# Side-chain requirements of a minibinder against adenylyl-sulfate kinase

The binding site on adenylyl-sulfate kinase from Burkholderiales posed a problem of mixed chemistry. Aromatic and aliphatic side chains lay among arginines and exposed loop backbone, so a binder had to cover nonpolar surface without leaving polar groups unpartnered. All structures and effects on binding described here were computed, not measured.

Target sequence: METTHLTSTHEPSSPATNVVTQPSAVTREQRESRNDHRGAVVWLTGLPGSGKSTIARSAERILHDLGLQTVTLDGDNIRLGLCADLSFSAADRNENVRRVAETAKLFLDQGNVVIVALVSPVRQAREKIKEVIPAKDFLEVYCRCPLSICEQRDPKGHYARAKRGEISNFTGLSSFYEEPLEPALLLRTDAESAEESVRRLSELVLEQCKAVKVQG

Starting binder, 71 residues in three helices: ELMSKFELMEEIEFFAEFIEAQYFEDDEEADEFGEKAFKLLQELLSENPDEFTEDELLKLLQKIKEIALNQ

Folding the sequences together gives this model.
């Protein structure tokens, strides 16, 4: 019996592993020059009910009105299309994060400001984003809101509906969610208004993506 | 009140993630639960229009809870 098949690297590669990527005819630098701003990936993470989607939508509007090319990737757009095949298993939640990171990279390469709003609870999965998106372009933003406040505010009614399904103890969400250790920005959405959080986020993006601010 | 397809998916995702976080320590069992919960959601989405009643949501939540409790 030949043993080379058991230890061999003779298994044929899939067509995907043999694809040779061609460089784009227009570089990211050229796109950023035309756009008059740099791109970035802004990744908002935090508990359900922490304000991520509201802050992302409002920041998108402000940055767009200031002339930045913005794209928002949030769970609703992703779940209805890009990730419509993914279940709620941990493996598929990690794959969701991976696909969103790869999609964000494609937009980043066009010089866009990409705003992502996902709970994305697993710290290791968020760290793996940096394998796709250069760390200098990645702005991890922590929407910190204690569970009790998220539950009290309940802006989408999620907690109330779960209680009607006879679930009233949500402490598992706190242990399930792994906060960022060194976020680029910490938004204390329990202690600051939505408008203040949006202003702080917009300022971070402008500092990252515009060349030089005039200091008067 | 009526809810959109997106609102329903968002609610079921929240509920499933909560149950996984609260009731499962074994990753394989949590993954199996997540797959089953998603399948139930897909069945509802395939049968109905774009709008859903709260009663439909609550019945689905009960089915998902029963899967988690082996009931």
């Amino acid at each position: 019996m030949e043993t080379t098949h058991l230890t061999s690297t003779h298994e044929p590669s899939s067509p995907a592993t043999n694809v040779v990527t061609q460089p784009s005819a227009v570089t990211r630098e050229q796109r950023e020059s035309r756009n008059d701003h740099r791109g970035a990936v802004v990744w908002l993470t935090g508990l359900p009910g922490s304000g991520k989607s509201t802050i992302a939508r409002s920041a998108e509007r402000i940055l767009h009105d200031l002339g930045l090319q913005t794209v928002t990737l949030d769970g609703d757009n992703i779940r209805l299309g890009l990730c419509a095949d993914l279940s709620f298993s941990a493996a598929d939640r990690n794959e969701n994060v991976r696909r969103v990171a790869e999609t964000a990279k494609l937009f980043l390469d066009q010089g866009n400001v990409v705003i992502v709003a996902l709970v994305s609870p697993v710290r290791q999965a968020r760290e793996k984003i940096k394998e796709v998106i250069p760390a200098k372009d990645f702005l991890e933003v922590y929407c910190r809101c204690p569970l009790s406040i998220c539950e009290q505010r309940d802006p989408k009614g999620h907690y109330a509906r779960a209680k009607r399904g006879e679930i009233s103890n949500f402490t598992g969400l706190s242990s399930f969610y792994e906060e960022p250790l060194e976020p680029a920005l910490l938004l204390r959405t329990d202690a600051e208004s939505a408008e203040e959080s949006v202003r702080r986020l917009s300022e971070l993006v402008l500092e990252q993506c515009k060349a030089v601010k005039v200091q008067g | 009140e009526l809810m959109s397809k997106f609102e329903l998916m968002e609610e079921i995702e929240f509920f499933a993630e909560f149950i996984e976080a609260q009731y499962f320590e074994d990753d394989e069992e949590a993954d199996e639960f997540g797959e089953k919960a998603f399948k139930l959601l897909q069945e509802l989405l395939s049968e109905n229009p774009d709008e859903f009643t709260e009663d439909e949501l609550l019945k689905l939540l009960q089915k998902i809870k029963e899967i988690a409790l082996n009931q």

In each round, a script introduced three mutations into the working design, the best binder found up to that point.

## Round 1: F18L/F38H/L61I

The binder with F18L/F38H/L61I was predicted to bind more avidly than the starting design and became the working design. Binder His38 stayed against target Phe88, like the phenylalanine before it, and its polar ring added a hydrogen bond to the target's Leu86 backbone. The smaller Leu18 kept target Ile167, Phe170 and Leu173 but released Asn169, which binder Gln22 then engaged. Binder position 61 remained peripheral. Either new polar contact may have contributed.

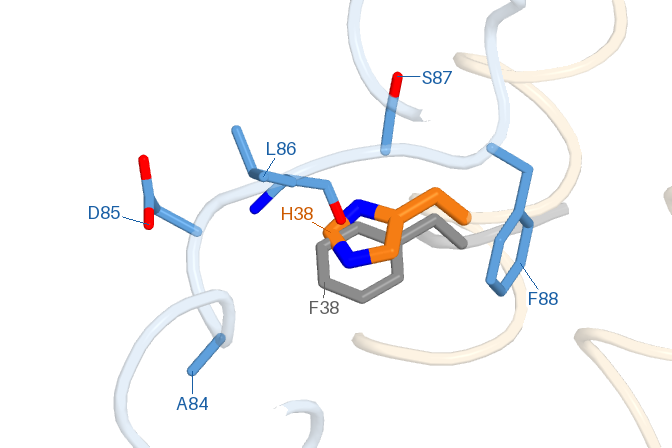
F38H beside target Leu86 and Phe88, with the old side chain gray, the new one orange and target residues blue. The close-ups each come from a single predicted structure, whose polar contacts are dashed; the discussion ignores those that don't recur across predictions.

## Round 2: F6L/E17K/L18I

When F6L/E17K/L18I was introduced, the computed verdict was severe impairment. No reliable binding geometry emerged. Binder Phe6 had rested on target Asp76 and Leu80, and binder Glu17 on target Arg93, where a lysine plausibly met repulsion.

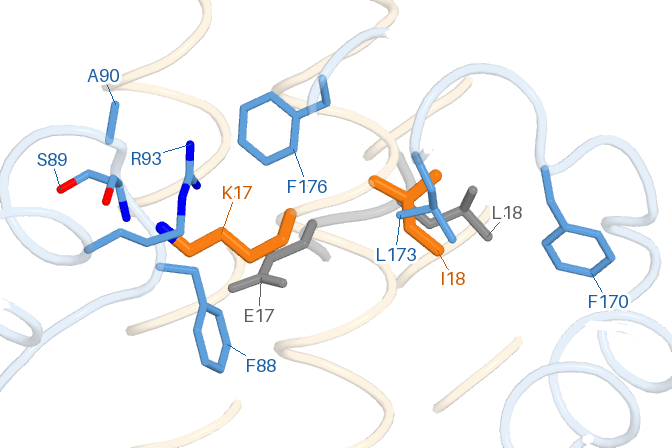
L18I and E17K near target Arg93 and Phe170, superimposed on the earlier design's pose.

## Round 3: E11R/E17I/D31P

The E11R/E17I/D31P mutations greatly compromised predicted affinity, and the binder could not be placed with confidence. Its Glu11 had paired with target Arg161, so arginine would bring like charges together. Pro31 could not reproduce the aspartate's hydrogen bond to the target's Ala90 backbone, and Ile17 removed an acid beside target Arg93.

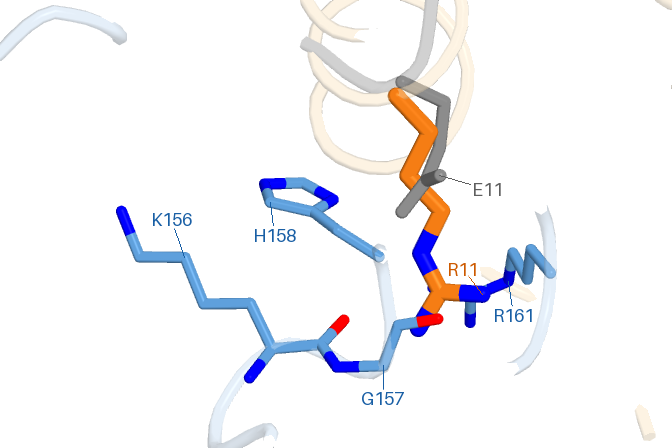
E11R near target His158 and Arg161, overlaid on the earlier design's pose.

## Round 4: M9Q/F14L/Q22E

Carrying M9Q/F14L/Q22E, the binder was strongly impaired in modelled binding relative to the working design. The complex was poorly defined, leaving only the former contacts as evidence. Binder Phe14 had nestled among target Pro48, His158, Tyr159 and Leu173, a pocket that leucine may underfill. Gln9 also replaced a nonpolar side chain that had lain against target Arg79 and Leu80.

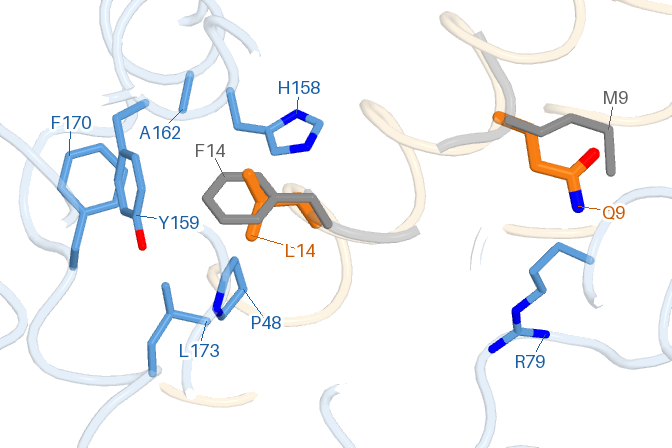
F14L and M9Q with target Pro48, Arg79, His158 and Tyr159.

## Round 5: E11D/L18I/Q22E

In a word, the prediction for E11D/L18I/Q22E was neutral, and the working design was retained. Binder Asp11 preserved the bonds to target His158 and Arg161, and Ile18 kept leucine's nonpolar partners. Binder Glu22 hydrogen-bonded to target Asn169 but lacked glutamine's backbone contacts. This tolerance suggested that L18I and Q22E had not driven the losses in rounds 2 and 4.

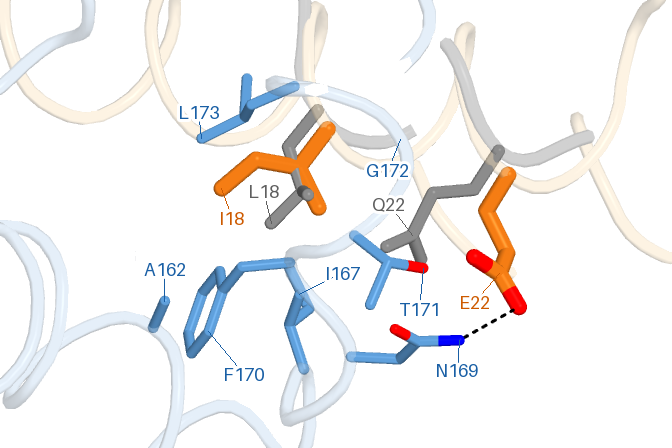
L18I and Q22E with target Ile167, Asn169, Phe170 and Leu173.

## Round 6: F6N/E20Q/D31Y

The binder with F6N/E20Q/D31Y was expected to bind far less avidly than the working design. It adopted no dependable pose. Neutral Gln20 could not maintain the salt bridge to target Arg93, and bulky Tyr31 may have crowded target Ser89 and Ala90. Neither effect was separable from the loss of the binder's Phe6 ring.

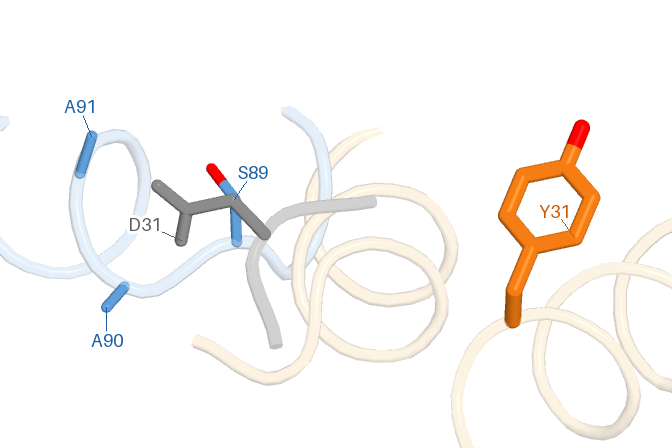
D31Y beside target Ser89 and Ala90, placed on the earlier design's pose.

## Round 7: K5R/L18Q/A21L

With K5R/L18Q/A21L, the predicted result was impairment. Binder Arg5 still lay against target Leu80, but polar Gln18 lost target Leu173, which the enlarged Leu21 now touched in place of target Gly172. Binder Gln22 also lost its hydrogen bonds to the target's Asn169 and Gly172 backbone. Added polarity or bulk had probably disturbed the fit along this segment.

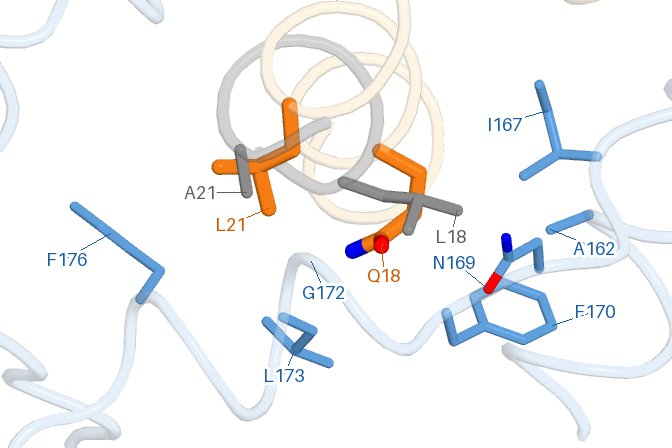
L18Q and A21L with target Gly172, Leu173 and Phe176.

## Round 8: E11D/A16K/L18G

The E11D/A16K/L18G mutations sharply reduced computed affinity and yielded no trustworthy complex. Since E11D had been tolerated in round 5, suspicion fell on its companions. Lys16 put a long, charged chain where alanine had met target Phe88, while Gly18 removed nonpolar packing and probably destabilized the binder's first helix.

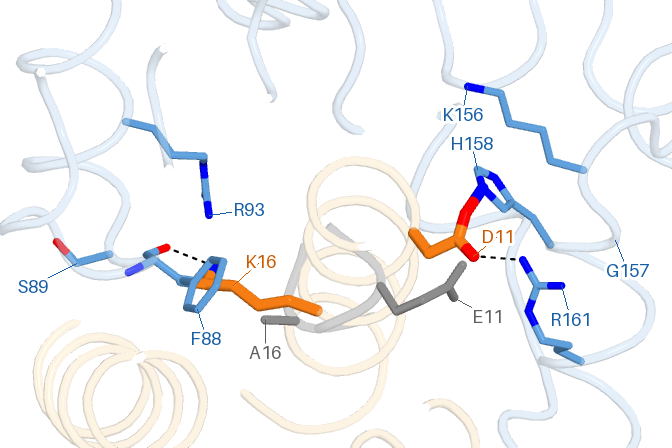
E11D and A16K with target Phe88, Arg93, His158 and Arg161.

## Round 9: F15W/L18K/L58I

Carrying F15W/L18K/L58I, the binder was predicted to be much weaker than the working design. Its placement was uncertain, but Lys18 would have brought a charge among target Ile167, Phe170 and Leu173, probably at a high cost in desolvation. The other mutations reshaped binder side chains facing target Ala162 and Arg164.

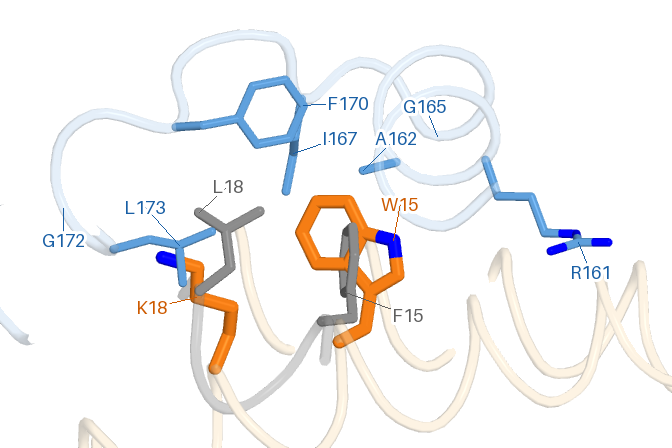
L18K and F15W near target Ala162, Ile167 and Phe170, superimposed on the earlier design's pose.

## Round 10: E11Q/F14Q/F15A

In brief, the forecast for E11Q/F14Q/F15A was far worse. No convincing interface formed. The binder had surrendered its Phe14 ring, the neighbouring Phe15 ring that covered target Ala162 and Ile167, and a charge paired with target Arg161. Lost aromatic packing seemed the likeliest cause, consistent with round 4.

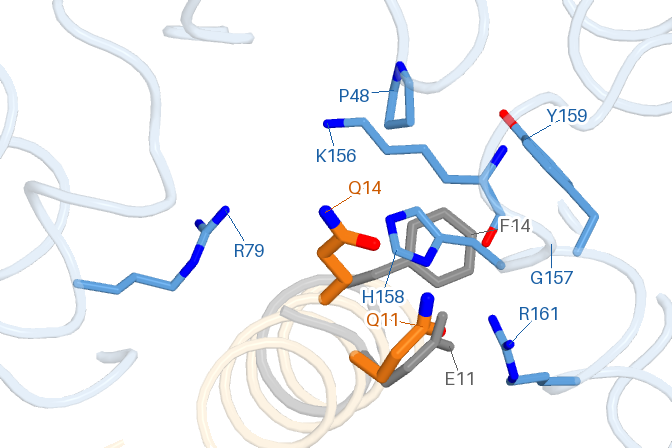
F14Q and E11Q near target His158, Tyr159 and Arg161, overlaid on the earlier design's pose.

## Round 11: E20I/Q22E/Q62K

The binder with E20I/Q22E/Q62K was predicted to bind more avidly than the working design and replaced it. Where glutamine had bonded to the backbone of target Asn169 and Gly172, binder Glu22 engaged the Asn169 side chain and the backbone of Thr171 and Gly172. Carboxylates suit backbone amides, although Q22E had brought neither these backbone bonds nor a gain in round 5, so any benefit appeared to depend on context. Binder Ile20 gave up the salt bridge to target Arg93, and Lys62 made no persistent contact.

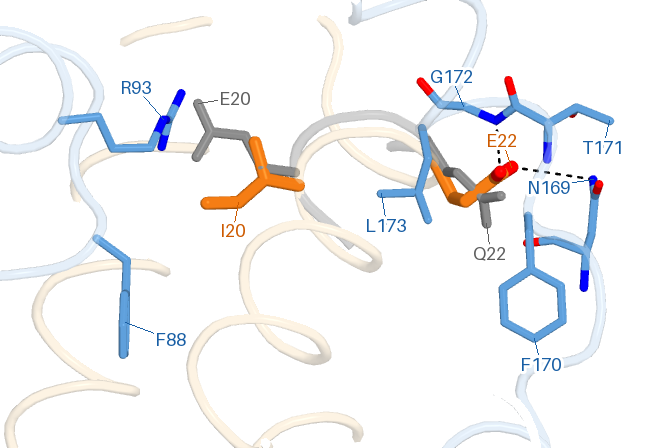
Q22E and E20I with target Arg93, Asn169, Thr171 and Gly172.

## Round 12: E10R/E22I/I61P

When E10R/E22I/I61P was introduced, the modelled verdict was a large loss of binding. Binder Arg10 paired with target Asp76 but faced the like charge of target Lys156, the glutamate's former partner. Ile22 could not hydrogen-bond and only grazed the target loop. Pro61 touched target Ala162 but may have distorted the binder's third helix.

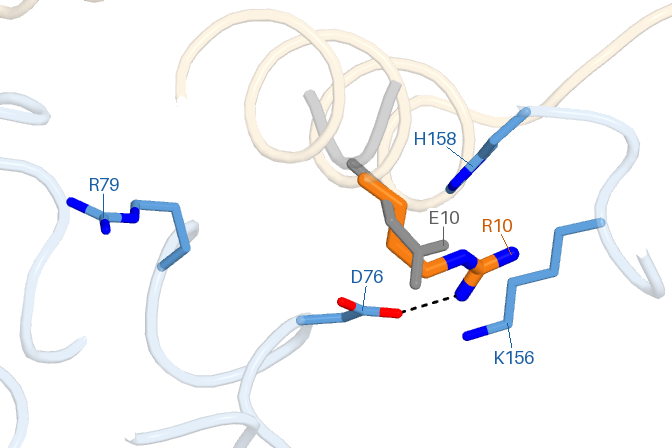
E10R with target Asp76, Arg79 and Lys156.

## Round 13: M9Y/L18W/H38Y

The M9Y/L18W/H38Y mutations compromised predicted affinity. Each larger binder residue found new partners: Tyr9 reached target Phe88, Trp18 bonded to the target's Asn169 backbone, and Tyr38 moved its backbone hydrogen bond from target Leu86 to Ala84. However, binder Glu10 lost packing against target Arg79 and Lys156, as did binder Phe15 against target Ala162. The extra bulk may have unsettled the first helix.

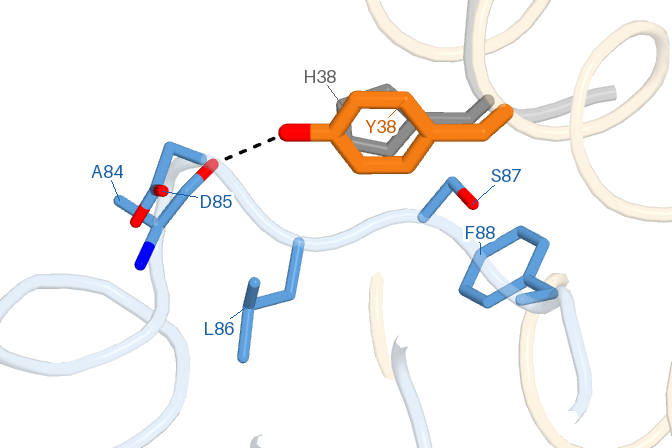
H38Y with target Ala84, Leu86 and Phe88.

## Round 14: F6L/F15W/E22Q

Carrying F6L/F15W/E22Q, the binder fell below the working design in computed binding. Its Leu6 lost target Leu80, whereas Trp15 spread onto target Arg161 and Gly165. Binder Gln22 still touched target Asn169 but made none of glutamate's hydrogen bonds, which supported a role for the carboxylate without isolating it.

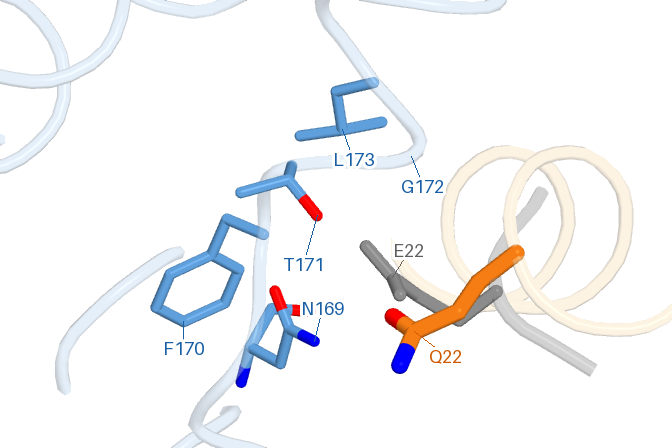
E22Q with target Asn169, Thr171 and Gly172.

## Round 15: E10K/E22A/E54R

Put briefly, E10K/E22A/E54R was predicted to be much worse. No bound arrangement could be assigned reliably. Binder Glu10 had paired with target Lys156, and binder Glu54 with target Arg161 and Arg164, so both reversals probably turned attraction into repulsion. Ala22 also lacked a side chain capable of hydrogen bonding.

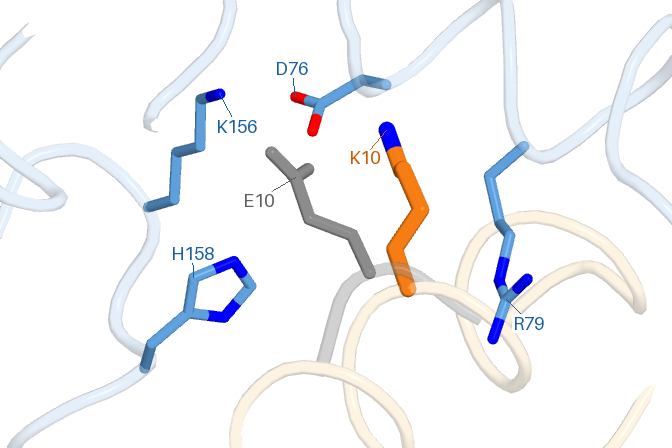
E10K with target Arg79, Lys156 and His158.

## Round 16: F6A/E11S/D27P

The binder with F6A/E11S/D27P was expected to bind more avidly than the working design, and the mutations were kept. The contacts did not explain the gain. Binder Ala6 retained target Leu80 but lost Asp76, while binder Ser11 forfeited the hydrogen bond to target His158 and the salt bridge to target Arg161. Pro27, like the aspartate it replaced, had no lasting contact with the target, although it may have influenced the binder's conformation.

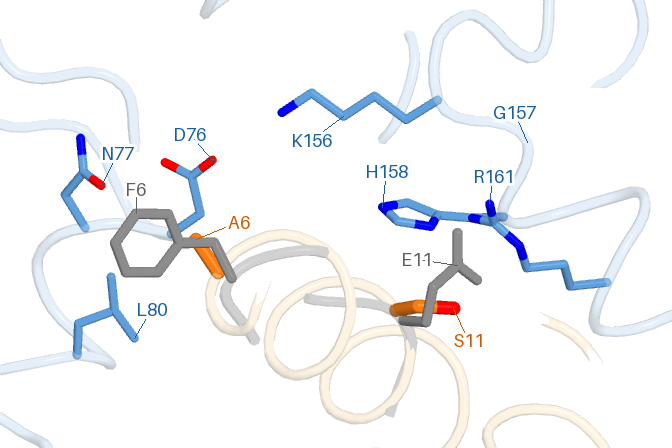
E11S and F6A with target Asp76, Leu80, His158 and Arg161.

## The resulting design and the preferences of the site

The best design came from round 16 and carried F6A/E11S/F18L/E20I/Q22E/D27P/F38H/L61I. It was predicted to bind far better than the starting design, through a confidently modelled interface.

Final sequence: ELMSKAELMESIEFFAELIIAEYFEDPEEADEFGEKAHKLLQELLSENPDEFTEDELLKLIKKIKEIALNQ

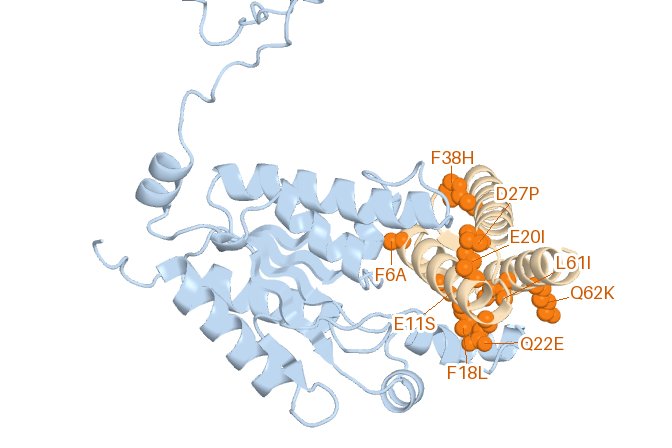
The whole final complex, with the target pale blue, the binder pale orange and side chains differing from the start as orange spheres.

Because mutations were always combined, preferences at single positions remained inferences. The predictions favored a nonpolar face on the binder's first helix: aromatic Phe14 against target Pro48, His158 and Tyr159, Phe15 against target Ala162 and Ile167, and leucine or isoleucine at position 18 against target Phe170 and Leu173. Small alanines at binder positions 16 and 21 suited target Phe88 and Phe176, respectively.

Around this core, the predictions favored binder acids at positions 10, 13, 17 and 54, facing target Lys156, Arg79, Arg93 and the Arg161–Arg164 pair, together with hydrogen bonds from binder Glu22, Asp31 and His38 to the target backbone. The ring at binder position 6 and the salt bridges from positions 11 and 20 appeared dispensable. The models disfavored combinations that placed positive charges opposite the basic rim, removed the central rings, made position 18 polar, or crowded the interface with larger side chains.